# A nanobody against the ribonuclease VapC

VapC is a bacterial ribonuclease, typically the toxin of a toxin–antitoxin pair. The site considered here spans several helices and neighboring loops, where hydrophobic side chains lie among arginines, histidines and acidic residues.

Target sequence: MVALPDLVLDTHACIFALVAPHRLGRRARAAMRRVEQGRETAWIPAVVLAEVALLRELRRIDIGHADVRDALEEIPSLRFLPLDLPQLDEFVAAGAIREAFDRLIIAAARSVGAKLVTRDARIQESGLVQTVWD

Starting nanobody: QVQLQESGGGSVQAGGSLRLSCVASGSTSGSYVMDWYRQAPGKQRELVAGIISDFDIEYGDFVKGRFTISRDNAKNTVYLQMDSLKPEDTAVYYCAANRLIKFLKLFTYWGHGTQVTVSS

The two are predicted to dock like this:
Amino acid sequence: MVALPDLVLDTHACIFALVAPHRLGRRARAAMRRVEQGRETAWIPAVVLAEVALLRELRRIDIGHADVRDALEEIPSLRFLPLDLPQLDEFVAAGAIREAFDRLIIAAARSVGAKLVTRDARIQESGLVQTVWD
Amino acid sequence: QVQLQESGGGSVQAGGSLRLSCVASGSTSGSYVMDWYRQAPGKQRELVAGIISDFDIEYGDFVKGRFTISRDNAKNTVYLQMDSLKPEDTAVYYCAANRLIKFLKLFTYWGHGTQVTVSS
């Protein structure tokens, strides 16, 4: 039996899935549809929830923590990924990435062996994690 | 329910400018994103620009820096500044508001559209 690949969402992917799904890249949207159908698992790292909450507080987006929590409760294959020691081990190993939120998101994906759903070209080009977008 | 009122369309010579406005009114419960689309005769409706507050702005490939989307949250208004207009930009321009229903599911409210005509 071959296990289905897991996905990790970055902050843009999480926000787009909730407020602008048509802005997801073609393969990212297809992957999110498979998550909705229960065919794949997607993880939302703790740092992504923190960033959504901060963006809402700064009034840069109109959704917030409660909206992400509602999605997690409604979609069984959309899972919260708590920050843990394996993620911090991967964070230590990813020292080439200078931005802390990006580094924690990459570390989350690496810790669970998942592809990262991201449009960030620097992350896509880094080779540190497999990515999904277009 | 959300109602959308577009304004600012009209006729202009190539190279000219227009500023479109879209005012949203009614219930705004459940977060939403406001976009501009356009549809030329015989073509499919296509995204012109979309804005999520000051978090993210996206433009259709054809825009190539000629248009600028902006939003005034206090007035529930989205603007589209269109500069360096070309005859190819002739279309009906629609305001759209996307309301969250659930993960990956939005309901889109559409305005009635405003005609933009660019003559050679």

Numbering is sequential along each chain and follows no antibody scheme. All structures and effects on binding come from computational prediction, not measurement. Each variant is compared with the baseline, the best design up to that point.

## The CDR2 and CDR3 contact patches

The interface after D56K, in CDR2, is plausibly as stable as before. Binder Asp56 forms salt bridges with target Arg23 and Arg119. Lysine gives these up but keeps the packing against target Phe16 and reaches His12. Binder Ser53 also gains a hydrogen bond to target Asp62, so small adjustments may offset the charge reversal. Asp56 stays.

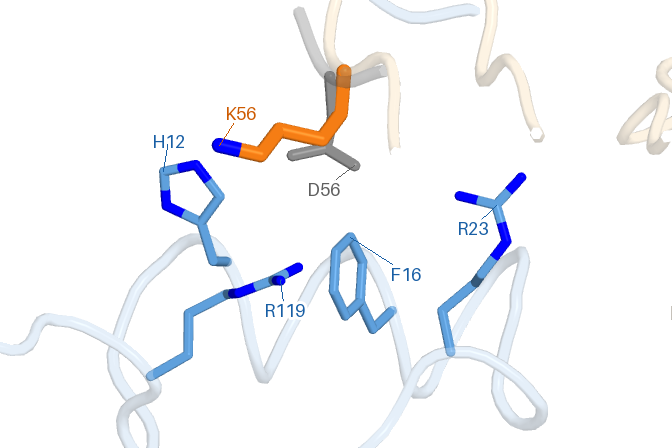
D56K beside target His12, Phe16, Arg23 and Arg119, with the old side chain gray, the new one orange and target residues blue. Here and below, any dashes link polar atoms that lie close in one sampled model; the text goes by what most predictions agree on, which may be fewer bonds.

Basically, F103G pushes predicted binding far downward. Binder Phe103, in CDR3, rests against target Ala17, Glu36, Ile75 and Leu78. Glycine has no side chain to cover this largely hydrophobic patch, and the variant finds no reliable binding position.

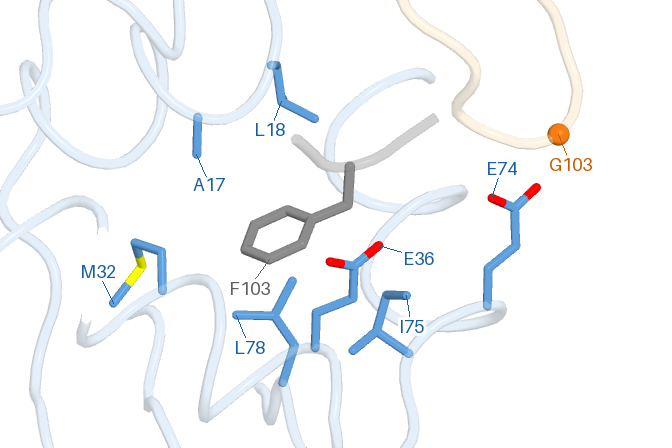
F103G laid onto the baseline pose, near target Ala17, Glu36, Ile75 and Leu78.

Introduced into the baseline, F55R produces a large predicted loss in binding. Binder Phe55, in CDR2, sits among target His12, Ile15, Leu55, Arg60 and Ile61. Arginine would bring a positive charge into mostly nonpolar surroundings, close to another arginine, which may be why no convincing complex emerges.

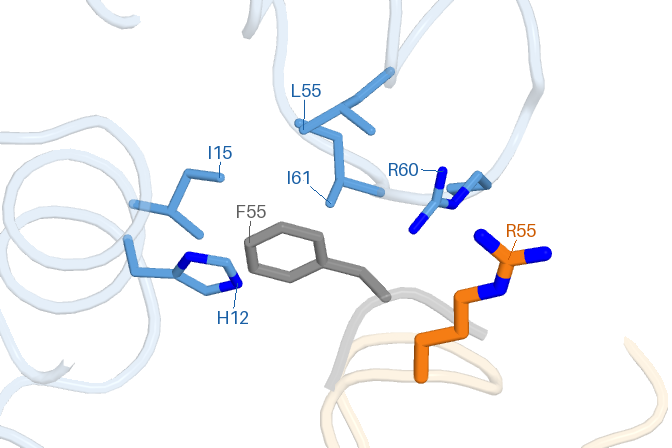
F55R with target His12, Ile15, Leu55, Arg60 and Ile61.

With S31H, I52Q and F55N together, the interface is plausibly far less stable. In the baseline, binder Ser31 hydrogen-bonds to the target backbone at Asp62 and Ile63, while binder Ile52 leans on target Phe16 and Arg23. The variant's placement is uncertain. Losing Phe55 again is a reasonable suspect, but the three effects cannot be separated.

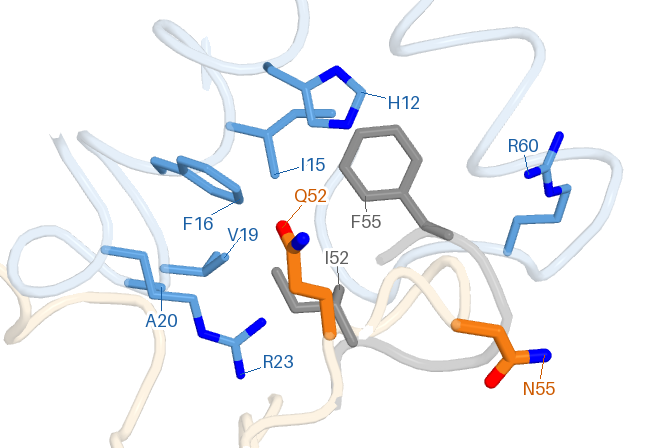
I52Q and F55N laid onto the baseline pose, near target Ile15, Phe16, Arg23 and Arg60.

F103I pushes expected binding downward. Isoleucine still meets target Ala17, Glu36 and Ile75 but no longer reaches Leu78, and a new salt bridge from binder Lys102 to target Glu36 does not compensate. This patch apparently rewards size and shape as well as hydrophobicity.

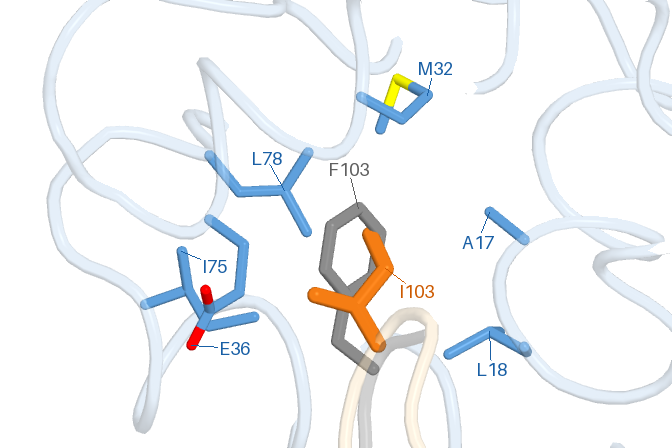
F103I with target Ala17, Glu36, Ile75 and Leu78.

## Around target Leu18, His22 and Arg23

Placed in the baseline, E58Q produces no net change in predicted binding. Binder Glu58, in CDR2, forms a salt bridge with target Arg23, whereas glutamine only lies against it. Binder Asp35 and Asp56 also pair with that arginine, which may make this charge dispensable. Glu58 stays.

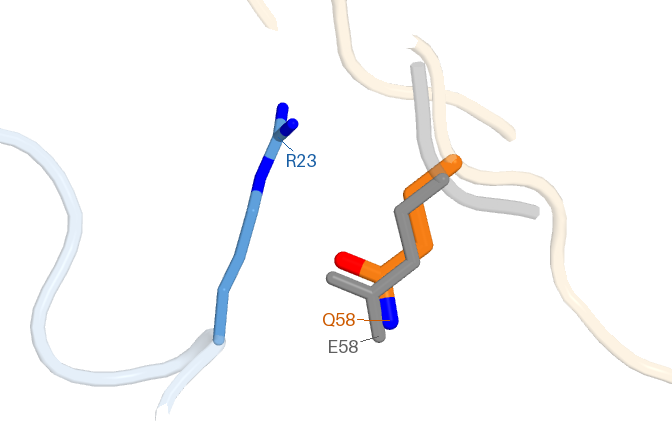
E58Q beside target Arg23.

The interface after L100G, in CDR3, is plausibly more stable. Binder Leu100 presses on target Leu18, while glycine only grazes Leu18 and Val19. Elsewhere, binder Val33 meets target Ala20, binder Asn98 meets target His22, and binder Asp56 hydrogen-bonds to target His12, although binder Ser31 and Leu106 give up some contact. Less bulk or more backbone freedom may let the loops settle better. This variant becomes the baseline.

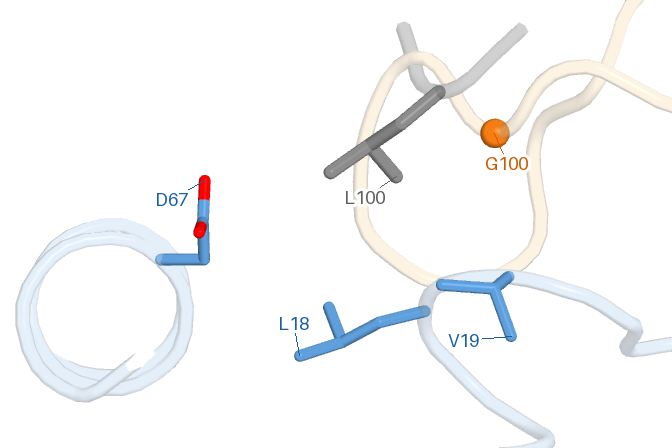
L100G with target Leu18, Val19 and Asp67.

Together, E58W, K102L and L106W push predicted binding downward. The new residues still touch target Arg23, Glu74 and Pro21, respectively, but the salt bridges to Arg23 and Glu74 from these positions vanish. Binder Asp35 also loses its bridge to target Arg23. Nonpolar bulk seems a poor exchange for this set of charge pairs, though no single substitution can be blamed.

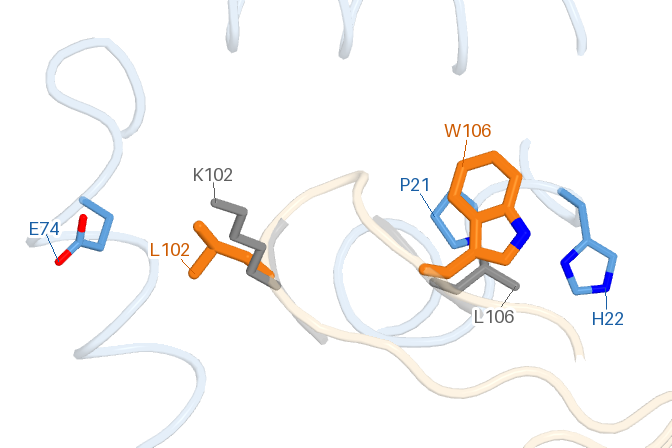
K102L and L106W with target Pro21, His22 and Glu74.

Introduced into the baseline, D56I and N98L produce a large computed loss in binding. Binder Ile56 touches target His12 and Phe16 but cannot reproduce the aspartate's hydrogen bond and salt bridges. Binder Leu98 still lies against target His22. Since D56K gave up the same bridges without a predicted cost, their loss alone is an incomplete explanation; the lost hydrogen bond or Leu98 may contribute.

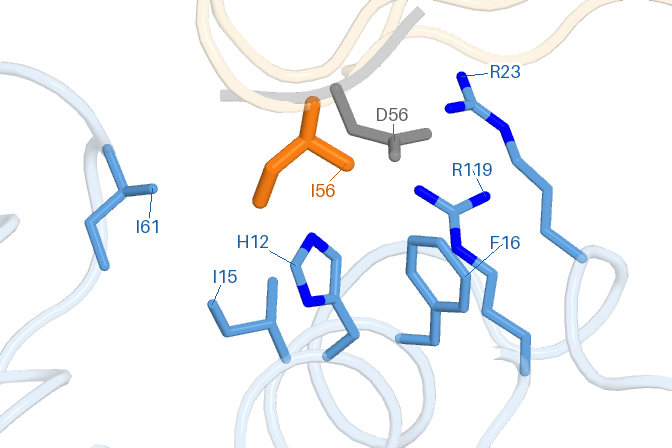
D56I with target His12, Phe16, Arg23 and Arg119.

## The hydrophobic patches and their rims

After Y32W, F55W and K105I, the interface is plausibly as stable as before. Binder residues 32 and 105 make little target contact in either form. Trp55 keeps the phenylalanine's partners and adds target Phe16, suggesting that this pocket accepts a larger aromatic ring. The baseline is unchanged.

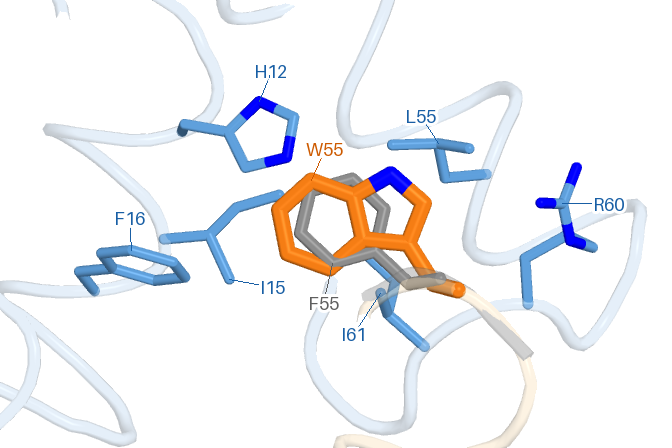
F55W with target His12, Ile15, Phe16, Leu55, Arg60 and Ile61.

Basically, S53D with L104W pushes predicted binding downward. Binder Asp53 gains a hydrogen bond to the backbone of target Asp62, but places like charges close together. Binder Leu104 lies against target Ala17, Met32, Arg33 and Glu36. Tryptophan keeps the backbone hydrogen bond to Ala17 but shifts its packing from that residue toward Pro21 and Arg29. Repulsion or poorer fit could each be responsible.

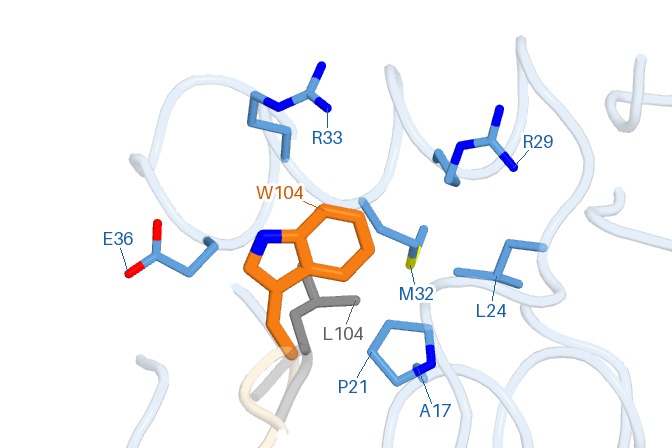
L104W with target Ala17, Pro21, Arg29, Met32, Arg33 and Glu36.

In the baseline, N98S produces no net change in expected binding. Binder Asn98, in CDR3, rests on target His22, which the shorter serine only brushes. That contact seems to contribute little here, and Asn98 stays.

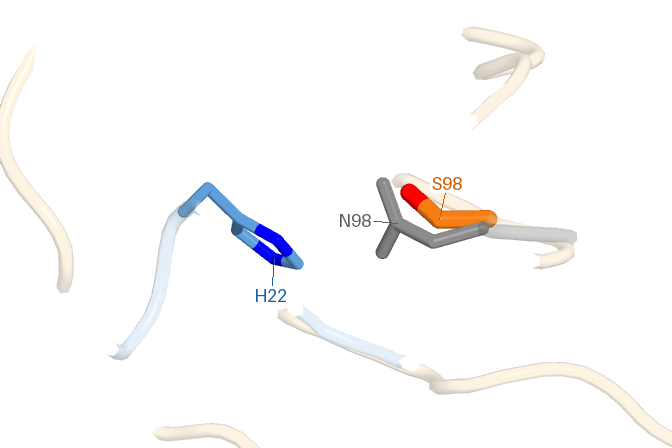
N98S beside target His22.

The interface after F103Y and L104Q is plausibly far less stable. Both substitutions add polar groups where binder Phe103 and Leu104 cover target Ala17, Met32 and their neighbors, and no dependable binding position results. Burying those groups may be costly, although neither substitution is tested alone.

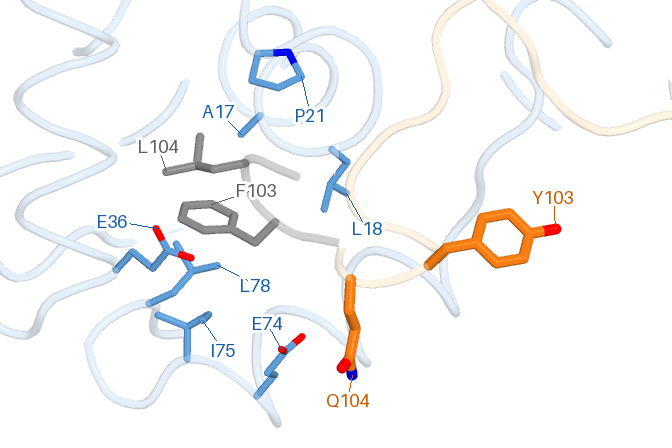
F103Y and L104Q laid onto the baseline pose, near target Ala17, Glu36, Ile75 and Leu78.

## The Asp62 loop and the Leu18 backbone

M34W with S53R pushes predicted binding upward. Binder Ser53 makes only glancing contact with the target loop from Arg60 to Asp62. Arginine extends along it, forming a salt bridge with Asp62 and a hydrogen bond to the backbone of target Arg59. Binder Trp34, in CDR1, merely grazes target Arg23. The contacts point toward Arg53, but an indirect effect of Trp34 remains possible. Both substitutions enter the baseline.

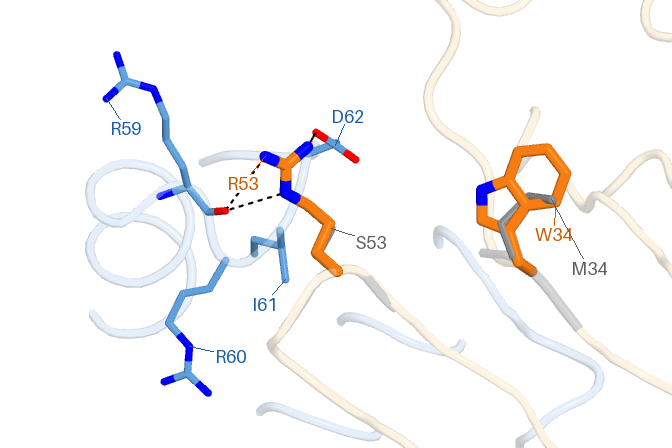
S53R and M34W, shown with target Arg59, Arg60, Ile61 and Asp62.

Introduced into this baseline, I52Y, I101A and T108E produce a predicted gain in binding. Binder Tyr52 trades the isoleucine's contact with target Phe16 for Val19 and Ile61, and hydrogen-bonds to the backbone of target Asp62. Binder Ala101 makes a backbone hydrogen bond with target Leu18, where isoleucine had no lasting contact, perhaps because a smaller side chain permits a closer approach. Binder residue 108 has no consistent target contact in either form. Binder Lys105 also pairs with target Glu36, while packing on target Arg60 from binder Asp54 and Phe55 is lost. The credit cannot be divided, and all three substitutions are carried forward.

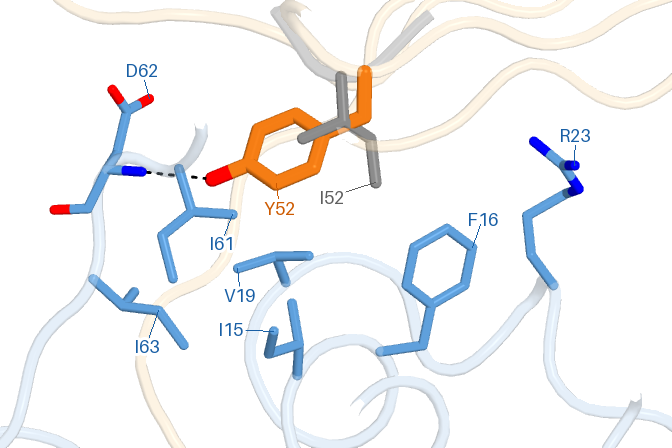
I52Y with target Phe16, Val19, Ile61 and Asp62.

With Y52R, E58Q and K102F, the interface is plausibly far less stable. The variant removes the binder's Tyr52 ring, the charge with which Glu58 now engages target Arg23 and Arg119, and the charge pairing Lys102 with target Glu74. It has no trustworthy placement. E58Q was tolerated earlier, which casts suspicion on the other substitutions, although its surroundings have since changed.

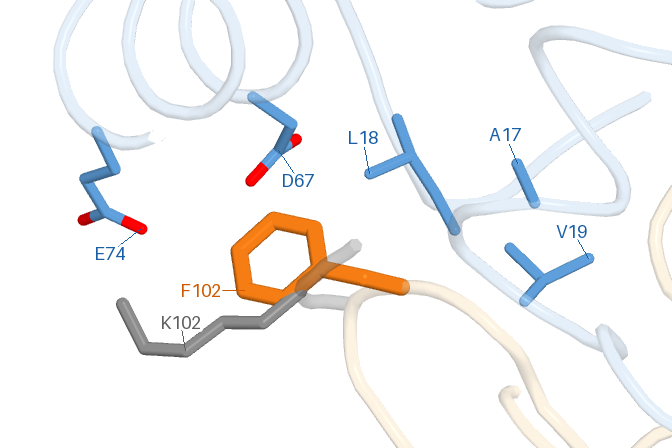
K102F laid onto the baseline pose, near target Leu18, Asp67 and Glu74.

A101T with L104I pushes expected binding downward. Binder Thr101 loses the backbone hydrogen bond to target Leu18. Binder Ile104 keeps its bond to target Ala17 but shifts its packing from that residue to Pro21. Both new side chains branch close to the backbone, which may hinder CDR3 from lying snugly against the target helix.

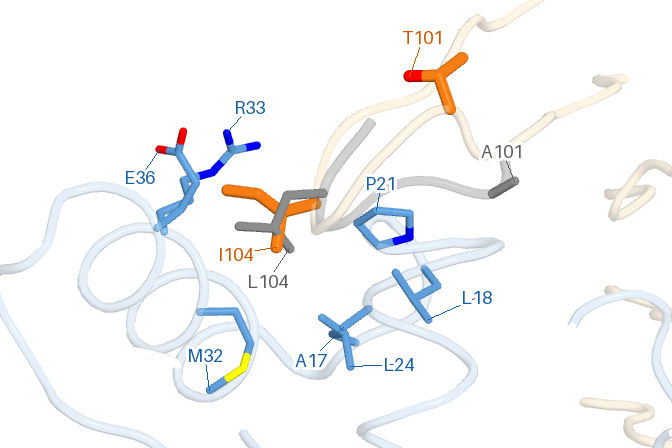
L104I and A101T with target Ala17, Leu18, Pro21, Met32, Arg33 and Glu36.

## What VapC wants from a binder

The best design carries M34W, I52Y, S53R, L100G, I101A and T108E. It is predicted to bind far better than the starting nanobody, with a confidently modelled interface.

Final nanobody: QVQLQESGGGSVQAGGSLRLSCVASGSTSGSYVWDWYRQAPGKQRELVAGIYRDFDIEYGDFVKGRFTISRDNAKNTVYLQMDSLKPEDTAVYYCAANRGAKFLKLFEYWGHGTQVTVSS

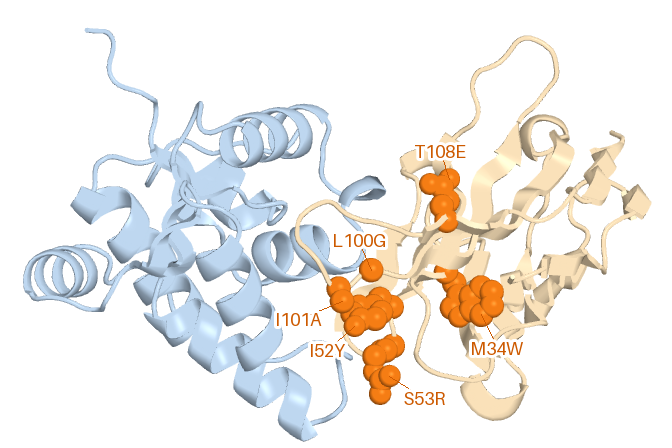
The final complex, with the target pale blue, the binder pale orange and side chains that differ from the start as orange spheres.

The predictions favor aromatic anchors in CDR2 and CDR3. Binder position 55 suits phenylalanine, or apparently tryptophan, against target Ile15, Leu55 and Ile61. Position 103 suits phenylalanine reaching target Ile75 and Leu78, with leucine at 104 beside target Ala17 and Met32. Small residues at binder positions 100 and 101 appear to help CDR3 approach the backbone of target Leu18.

Around these anchors, the favored design places binder Tyr52 and Arg53 against the target's Asp62 loop. Acidic binder residues 35, 56 and 58 face target Arg23, with 56 and 58 also reaching Arg119, while binder Lys102 and Lys105 meet target Glu74 and Glu36. Some of these charges look individually dispensable. The predictions discourage shrinking the anchors, making them polar or charged, and exchanging several polar residues at the rim for hydrophobic ones at once.